Sequence variants of a minibinder against a DUF5758 domain-containing protein

Target, the DUF5758 domain-containing protein from Eubacteriales: MKVLVFFKLYCPETGAFIGYKKCFNFRMVQLLIPSDAKRVSATSNACRCDKAKVLSITSIDGRESFKSARAYADENFIYIVGETIVAEDFNENRWKESTTGIHFFLTREEAIGYL

Starting binder: MSEEEKRLLKRAEEAVKELEELAKEIEKEYNIEIPEIKAEIAKDFKGRLIIRVALSAEILDENGKPKDSLYINSSYKEEPNPKEMIDIIKKFLQ

The two are predicted to dock like this:
């Protein structure tokens, strides 16, 4: 029997993994959270990490690809395919869900329903 | 089991089989082990049926010892995409 760990803490506690974030203009950002990234989740399916690499950006249905996407967040940040983002002021307190860091979900479907 | 669930389960089983075949090819070309591939029928936040496909991989060093791990969990409304999941692995190994 193979076991998927995602339902315990919503994000893997070790290793690299994939996360998703919806941005302006219905663009889906696919993130690689590297193995040395700090990662937390609290009481919901929303997760945060201190660093991530942008692997791809697509339309919601995956049929179109884009090079960039503008974040909804207050910072008005732009994700660019191939770039690594580091949140140097990352707050490791898992119980502060709306604090600093790169916010993401484990699946596209969860990210679609974020807003 | 509803007819929709049976149809999606069949697509999930076909996707896992294809992904297992592609994973064997990746294991031949890269220092990687992919011990776990599975799928399930799940519900999104609106209660609609979806297919979830998950893959766990171990990246090995030149001595065959684990040096990293990779977890991919993708959701699909109707048609899983095993080649997309393989592309993610290849991007990770670059």
């Amino acid at each position: 029997m193979k076991v998927l760990v995602f339902f315990k803490l919503y994000c893997p506690e070790t290793g690299a993994f994939i996360g998703y974030k919806k941005c302006f203009n219905f663009r889906m950002v696919q993130l690689l959270i590297p193995s040395d990234a700090k990662r937390v989740s609290a009481t919901s399916n929303a997760c945060r990490c201190d660093k991530a690499k942008v692997l791809s950006i697509t339309s919601i249905d995956g049929r179109e690809s884009f090079k960039s996407a503008r974040a909804y967040a207050d910072e008005n940040f732009i994700y660019i395919v191939g770039e690594t983002i580091v949140a140097e002021d990352f707050n490791e307190n898992r119980w502060k869900e709306s604090t600093t860091g790169i916010h993401f979900f484990l699946t596209r479907e969860e990210a679609i329903g974020y807003l | 089991m509803s007819e929709e669930e049976k149809r999606l389960l069949k697509r999930a089983e076909e996707a896992v089989k294809e992904l297992e075949e592609l994973a064997k090819e990746i294991e031949k070309e890269y220092n990687i082990e992919i011990p776990e591939i599975k799928a399930e029928i799940a519900k999104d936040f609106k209660g609609r049926l979806i297919i979830r496909v998950a893959l766990s991989a171990e990246i090995l060093d030149e001595n065959g010892k684990p040096k990293d791990s990779l977890y991919i969990n993708s959701s699909y409304k109707e048609e899983p995409n095993p080649k997309e999941m393989i592309d993610i692995i290849k991007k990770f190994l670059q």

All structures and all effects of mutation described here are computed predictions, not measurements.

(1) Should the binder carry D68E/L70G/Y71N, its predicted affinity holds about steady. In the binder's third strand, position 68 loses its hydrogen bond to target S35, and position 70 its packing on target A16. N71 keeps a backbone hydrogen bond to target A16 but lacks the tyrosine's contacts with target P12 and I18. The binder adopts a different pose, which may offset these losses. The starting design remains the incumbent, the best design so far.

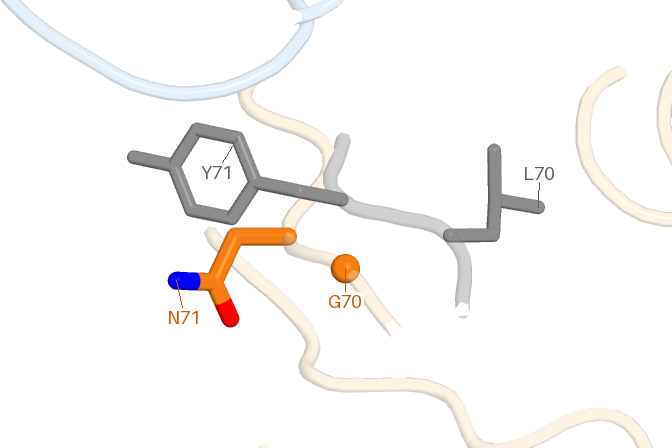
Y71N and L70G, with the old binder laid onto the new pose, old side chains gray and new ones orange; target residues, blue in close-ups, are too distant to be drawn. Here and below, any dashes link polar atoms that lie close in one sampled model; the text follows the consensus of the predictions, so the two can differ.

(2) With P35Y/R52K/F92Y, predicted binding comes out far weaker than for the incumbent, and no reliable pose emerges. Binder P35 has no lasting target contact and R52 only grazes target T107, whereas F92, in the second helix, rests on target A16 and L32. A hydroxyl may suit that nonpolar patch poorly, although its effect is not isolated.

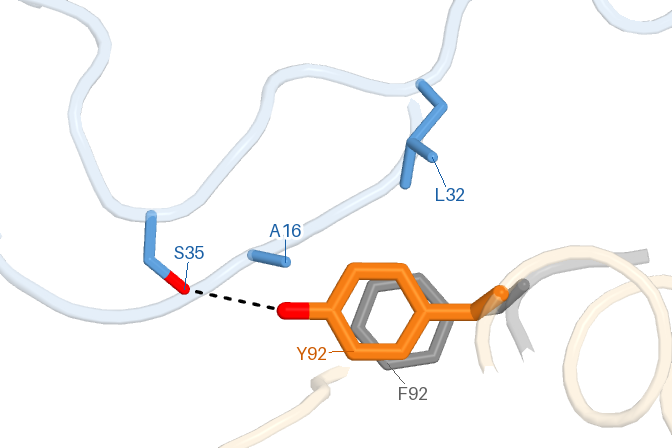
F92Y with target A16, L32 and S35.

(3) Binding-wise, the E36R/E84F variant is predicted to be impaired, and its placement is uncertain. Binder E36 is a loop residue away from the interface, while E84, in the second helix, forms a salt bridge with target R108. Phenylalanine cannot pair with that charge, but the charge reversal at 36 could also contribute.

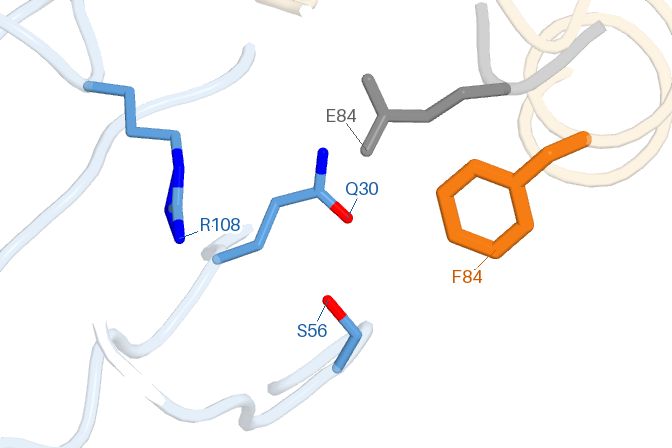
E84F with target Q30, S56 and R108.

(4) Binding is evaluated for E36D/D44E/I88Y, which is predicted to hurt it severely, leaving no dependable pose. The two loop mutations preserve charge at positions with little or no target contact. Binder I88 packs against target I18 and Q30 from the second helix, so crowding by the larger tyrosine is a plausible cause.

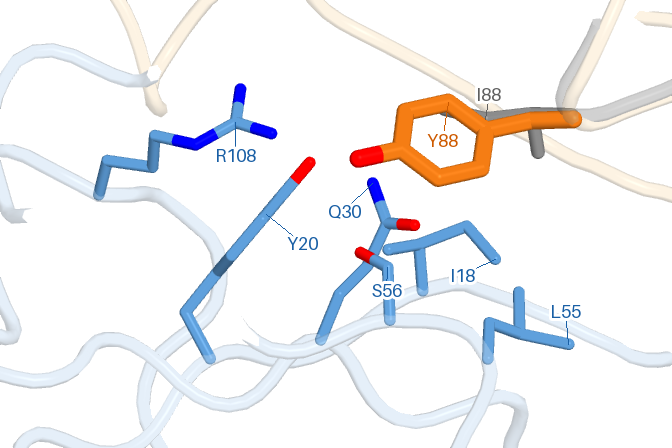
I88Y, laid onto the earlier pose, with target I18, Y20, Q30, L55, S56 and R108.

(5) After P35V/E84K, the binder shows a predicted loss in affinity relative to the incumbent and cannot be docked with confidence. Lysine puts a positive charge where binder E84 paired with target R108, which may cause repulsion. Removing the loop proline could also matter, although it makes no steady target contact.

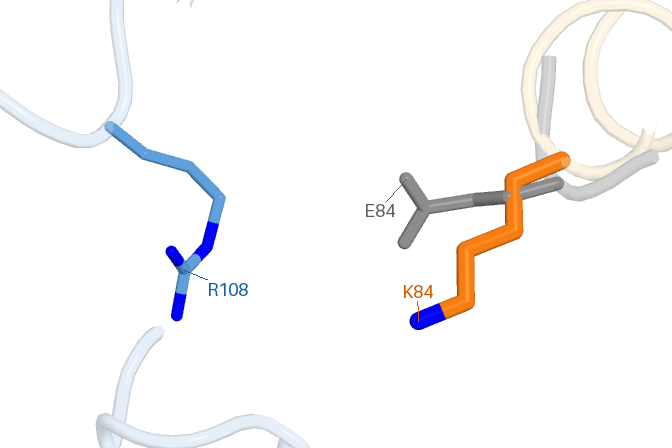
E84K with target R108.

(6) Should the binder carry F45G/I72L/E84N, its predicted affinity falls, and the pose is unresolved. Glycine removes the loop ring that lies on target G113, and asparagine removes the charge facing target R108. The mutation at 72 reshapes a light contact with target I18. Their separate costs are unknown.

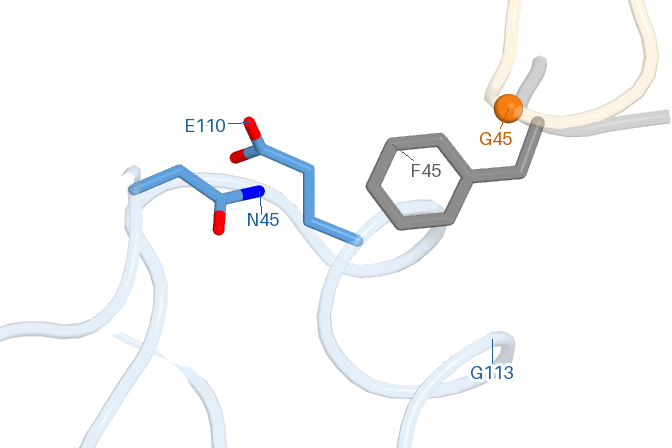
F45G with target N45, E110 and G113.

(7) With F45Y/S74M, predicted binding comes out stronger, and this variant becomes the incumbent. Binder Y45 retains the packing on target G113 and extends it to I112 in the same helix. M74, in the third strand, brushes target Y20 and Q30, where serine reached only Y20. Broader surface coverage may explain the gain, though neither mutation can be credited alone. The salt bridge from binder E84 to target R108 disappears, so it is evidently dispensable here.

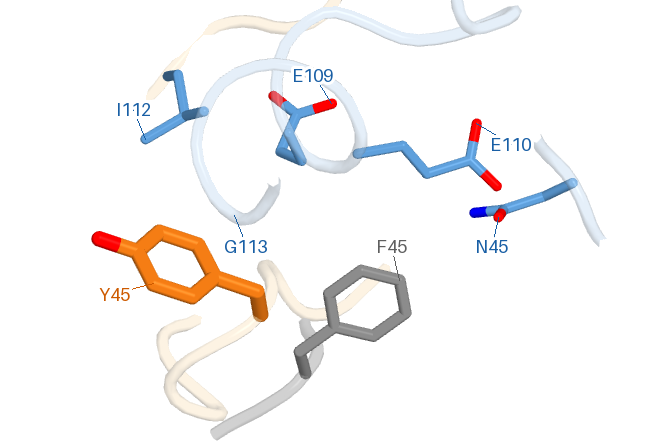
F45Y with target N45, E109, E110, I112 and G113.

(8) Binding-wise, the K91I variant is predicted to be improved, and it is carried forward. Binder K91, in the second helix, only skims target L55, whereas isoleucine packs against both L55 and K53. A branched hydrocarbon probably suits the leucine better, and it removes a like charge near the target lysine. The pose also shifts, and binder R52 gains a salt bridge to target E109, so part of the benefit may be indirect.

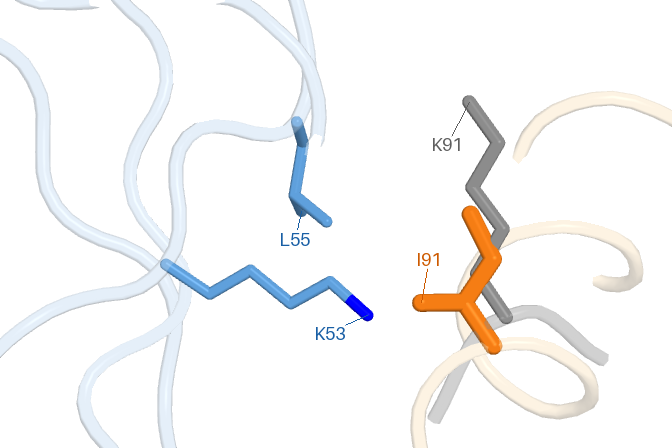
K91I with target K53 and L55.

(9) Binding is evaluated for A42P/N81L, which is predicted to help, and both mutations join the incumbent. Neither loop position has a steady target contact before or after. Elsewhere, binder R52 now packs on target T107. Proline may stiffen its loop, but the local contacts do not explain the gain.

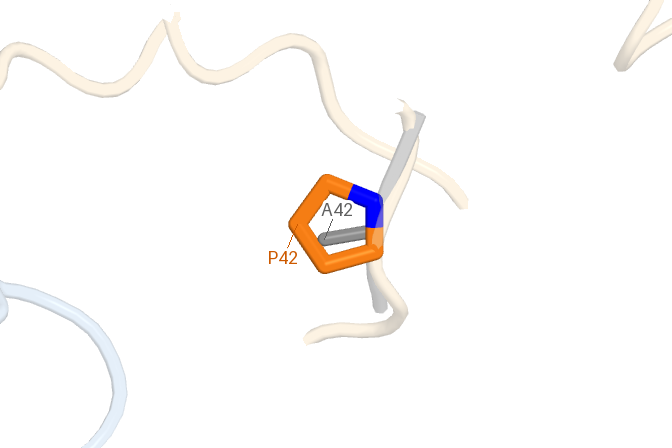
A42P, with no target residue near enough to be drawn.

(10) After L70N/N73L, the binder shows a large predicted loss in affinity and has no credible pose. In the incumbent, binder L70 packs on target A16, while N73 makes a backbone hydrogen bond to target Y20 and another hydrogen bond to the backbone of target L106. Leucine's side chain cannot form such bonds, and asparagine offers a polar group to alanine's methyl. Either mismatch could contribute.

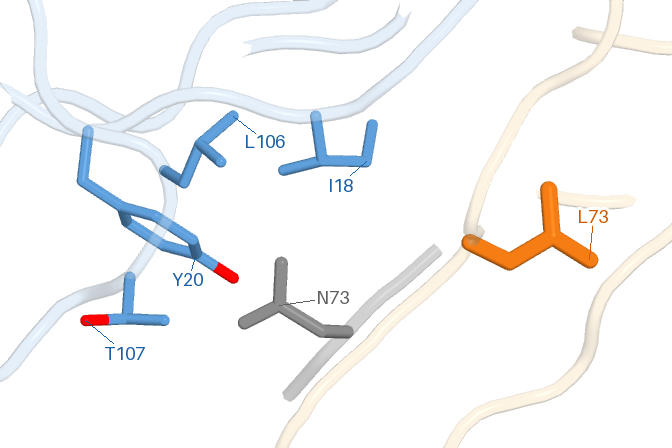
N73L, laid onto the earlier pose, with target I18, Y20, L106 and T107.

(11) Should the binder carry D68T/S75R/I91M, its predicted affinity falls sharply, with no trustworthy pose. All three mutations alter existing contacts: binder D68 and S75 hydrogen-bond to target S35 and E109, respectively, and I91 packs on target L55. Arginine could in principle pair with target E109, but it may be too long for the serine's site and would lie near target R108.

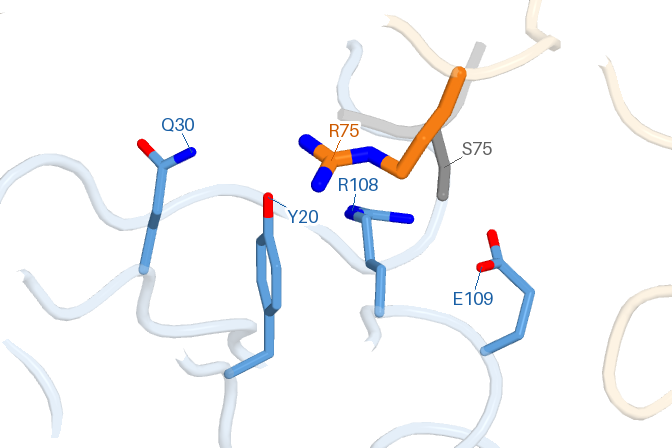
S75R, laid onto the earlier pose, with target Y20, Q30, R108 and E109.

(12) With L70N/I91F, predicted binding comes out far weaker, and the complex is poorly defined. Binder position 70 again turns polar beside target A16, and a rigid ring replaces the isoleucine against target L55. Both L70N variants fare badly, but each has a second mutation, and variant 1 tolerates losing this leucine in another pose.

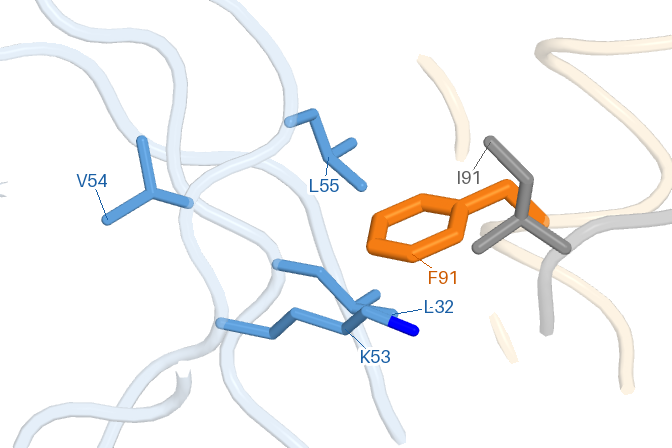
I91F, laid onto the earlier pose, with target L32, K53, V54 and L55.

(13) Binding-wise, the I26L/K77A/K83Q variant is predicted to be improved, and it becomes the incumbent. The positions lie in the binder's first helix, a loop and its second helix, and none contacts the target steadily in either form. Contacts therefore give no explanation, although removing two lysines might help through overall charge.

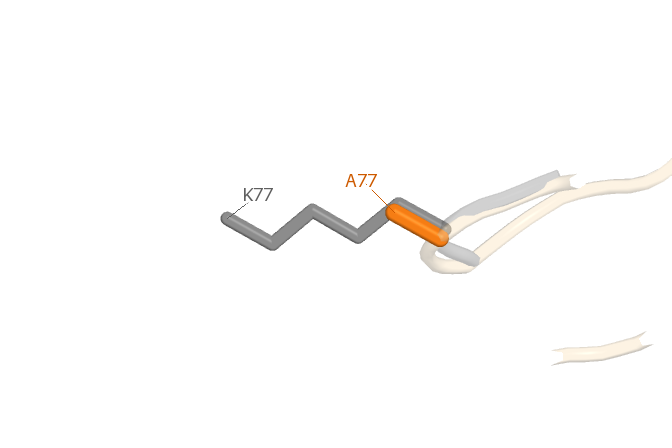
K77A, with no target residue near enough to be drawn.

(14) Binding is evaluated for I50G/L70V/S75K, which is predicted to hurt it greatly and gives no settled pose. Glycine removes the packing of binder I50 on target E109, and valine shortens the side chain facing target A16. Binder S75 lies against target R108 while hydrogen-bonding to E109. As in variant 11, a long cationic residue may fit poorly there, though neither variant tests it alone.

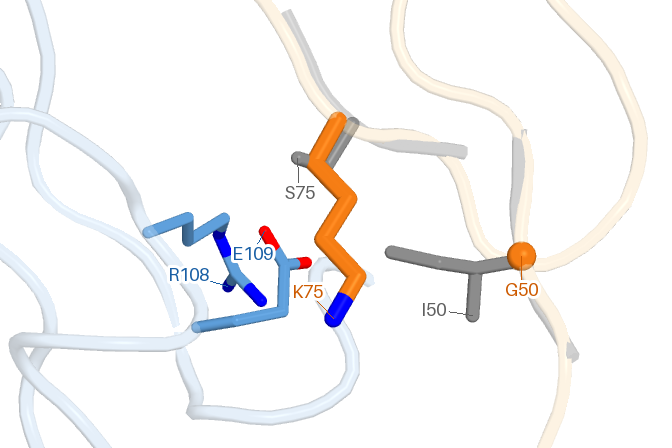
S75K and I50G, laid onto the earlier pose, with target R108 and E109.

(15) After S69R/I91M, the binder shows a large predicted loss in affinity. Binder R69 keeps the backbone hydrogen bond to target A16. M91 packs on target L55, which I91 by now touches only lightly, and binder Y71 gains contact with target P12. However, binder R52 loses its salt bridge to target E109, and N73 its bond to the backbone of target L106. These polar losses appear to outweigh the added packing.

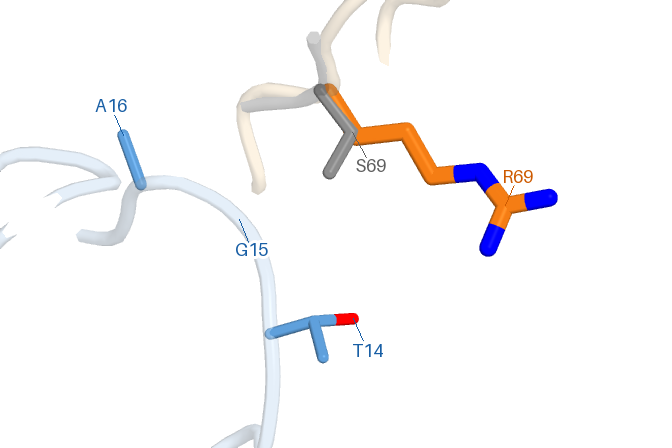
S69R with target T14, G15 and A16.

(16) Should the binder carry N73Q/F92Y, its predicted affinity falls. Binder Q73 preserves the hydrogen bonds to target Y20 and L106 and adds packing on T107. Y92 stays on target A16 and L32 and adds a hydrogen bond to S35. The contacts do not account for the decline, but both variants containing F92Y fall behind, consistent with a cost for placing a hydroxyl here.

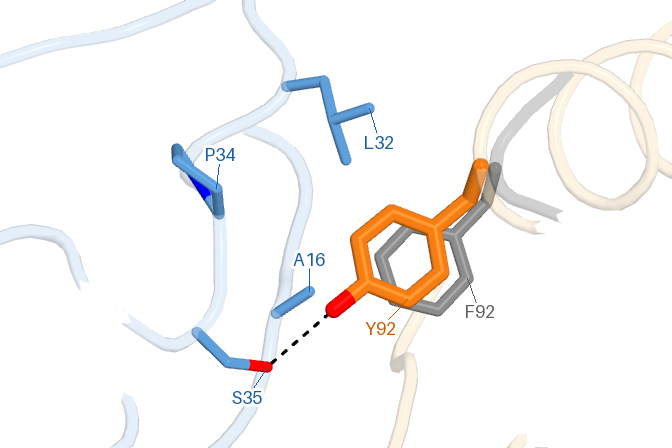
F92Y with target A16, L32, P34 and S35.

(17) With M74L, predicted binding comes out far weaker than for the incumbent. Binder M74 only brushes target Y20 and Q30, whereas leucine packs on target I18 in a shifted pose. Binder Y45 loses target I112, and R52 loses both target T107 and the salt bridge to E109. This single mutation suggests that branched leucine cannot occupy the flexible methionine's place without displacing the binder.

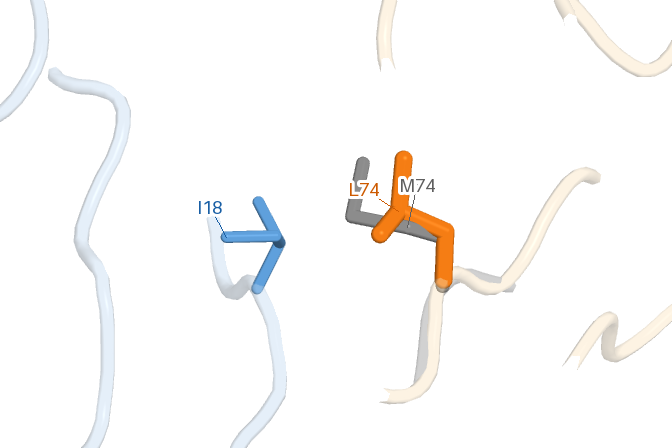
M74L, with the old binder laid onto the new pose, beside target I18.

The best design overall is variant 13, which carries I26L/A42P/F45Y/S74M/K77A/N81L/K83Q/K91I. It is predicted to bind far better than the starting binder, with a confidently modelled interface.

Final binder: MSEEEKRLLKRAEEAVKELEELAKELEKEYNIEIPEIKAEIPKDYKGRLIIRVALSAEILDENGKPKDSLYINMSYAEEPLPQEMIDIIKIFLQ

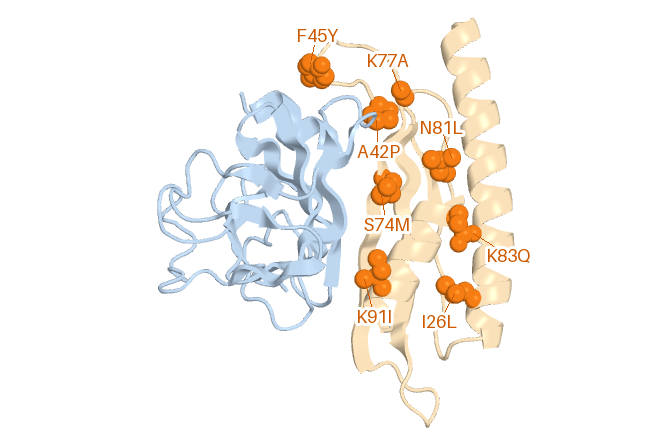
The final complex, with the target pale blue, the binder pale orange and side chains that differ from the start as orange spheres.

The predictions favor a binder whose third strand pairs with the target, through backbone hydrogen bonds from S69 and Y71 to target A16 and I18. Along this strand, binder L70, Y71 and I72 cover target A16, F17 and I18, while D68 hydrogen-bonds to target S35 and N73 to target Y20 and L106. Position 74 favors methionine over leucine despite its light contact.

Against the target's C-terminal helix, the favored binder has an aromatic Y45 on target I112, an aliphatic I50 on E109, and both a cationic R52 and a small polar S75 bonding to E109. Its second helix presents nonpolar side chains, I88 to target L55 and F92 to target A16 and L32, with isoleucine preferred to lysine at 91.

The predictions argue against glycine at binder positions 45 and 50, long cations at 75, tyrosine at 88 or 92, asparagine at 70, replacing N73, and methionine or phenylalanine at 91, although these all appear only in combination with other mutations. Above all, they disfavor added local packing that costs the contacts with target L106, T107 and E109.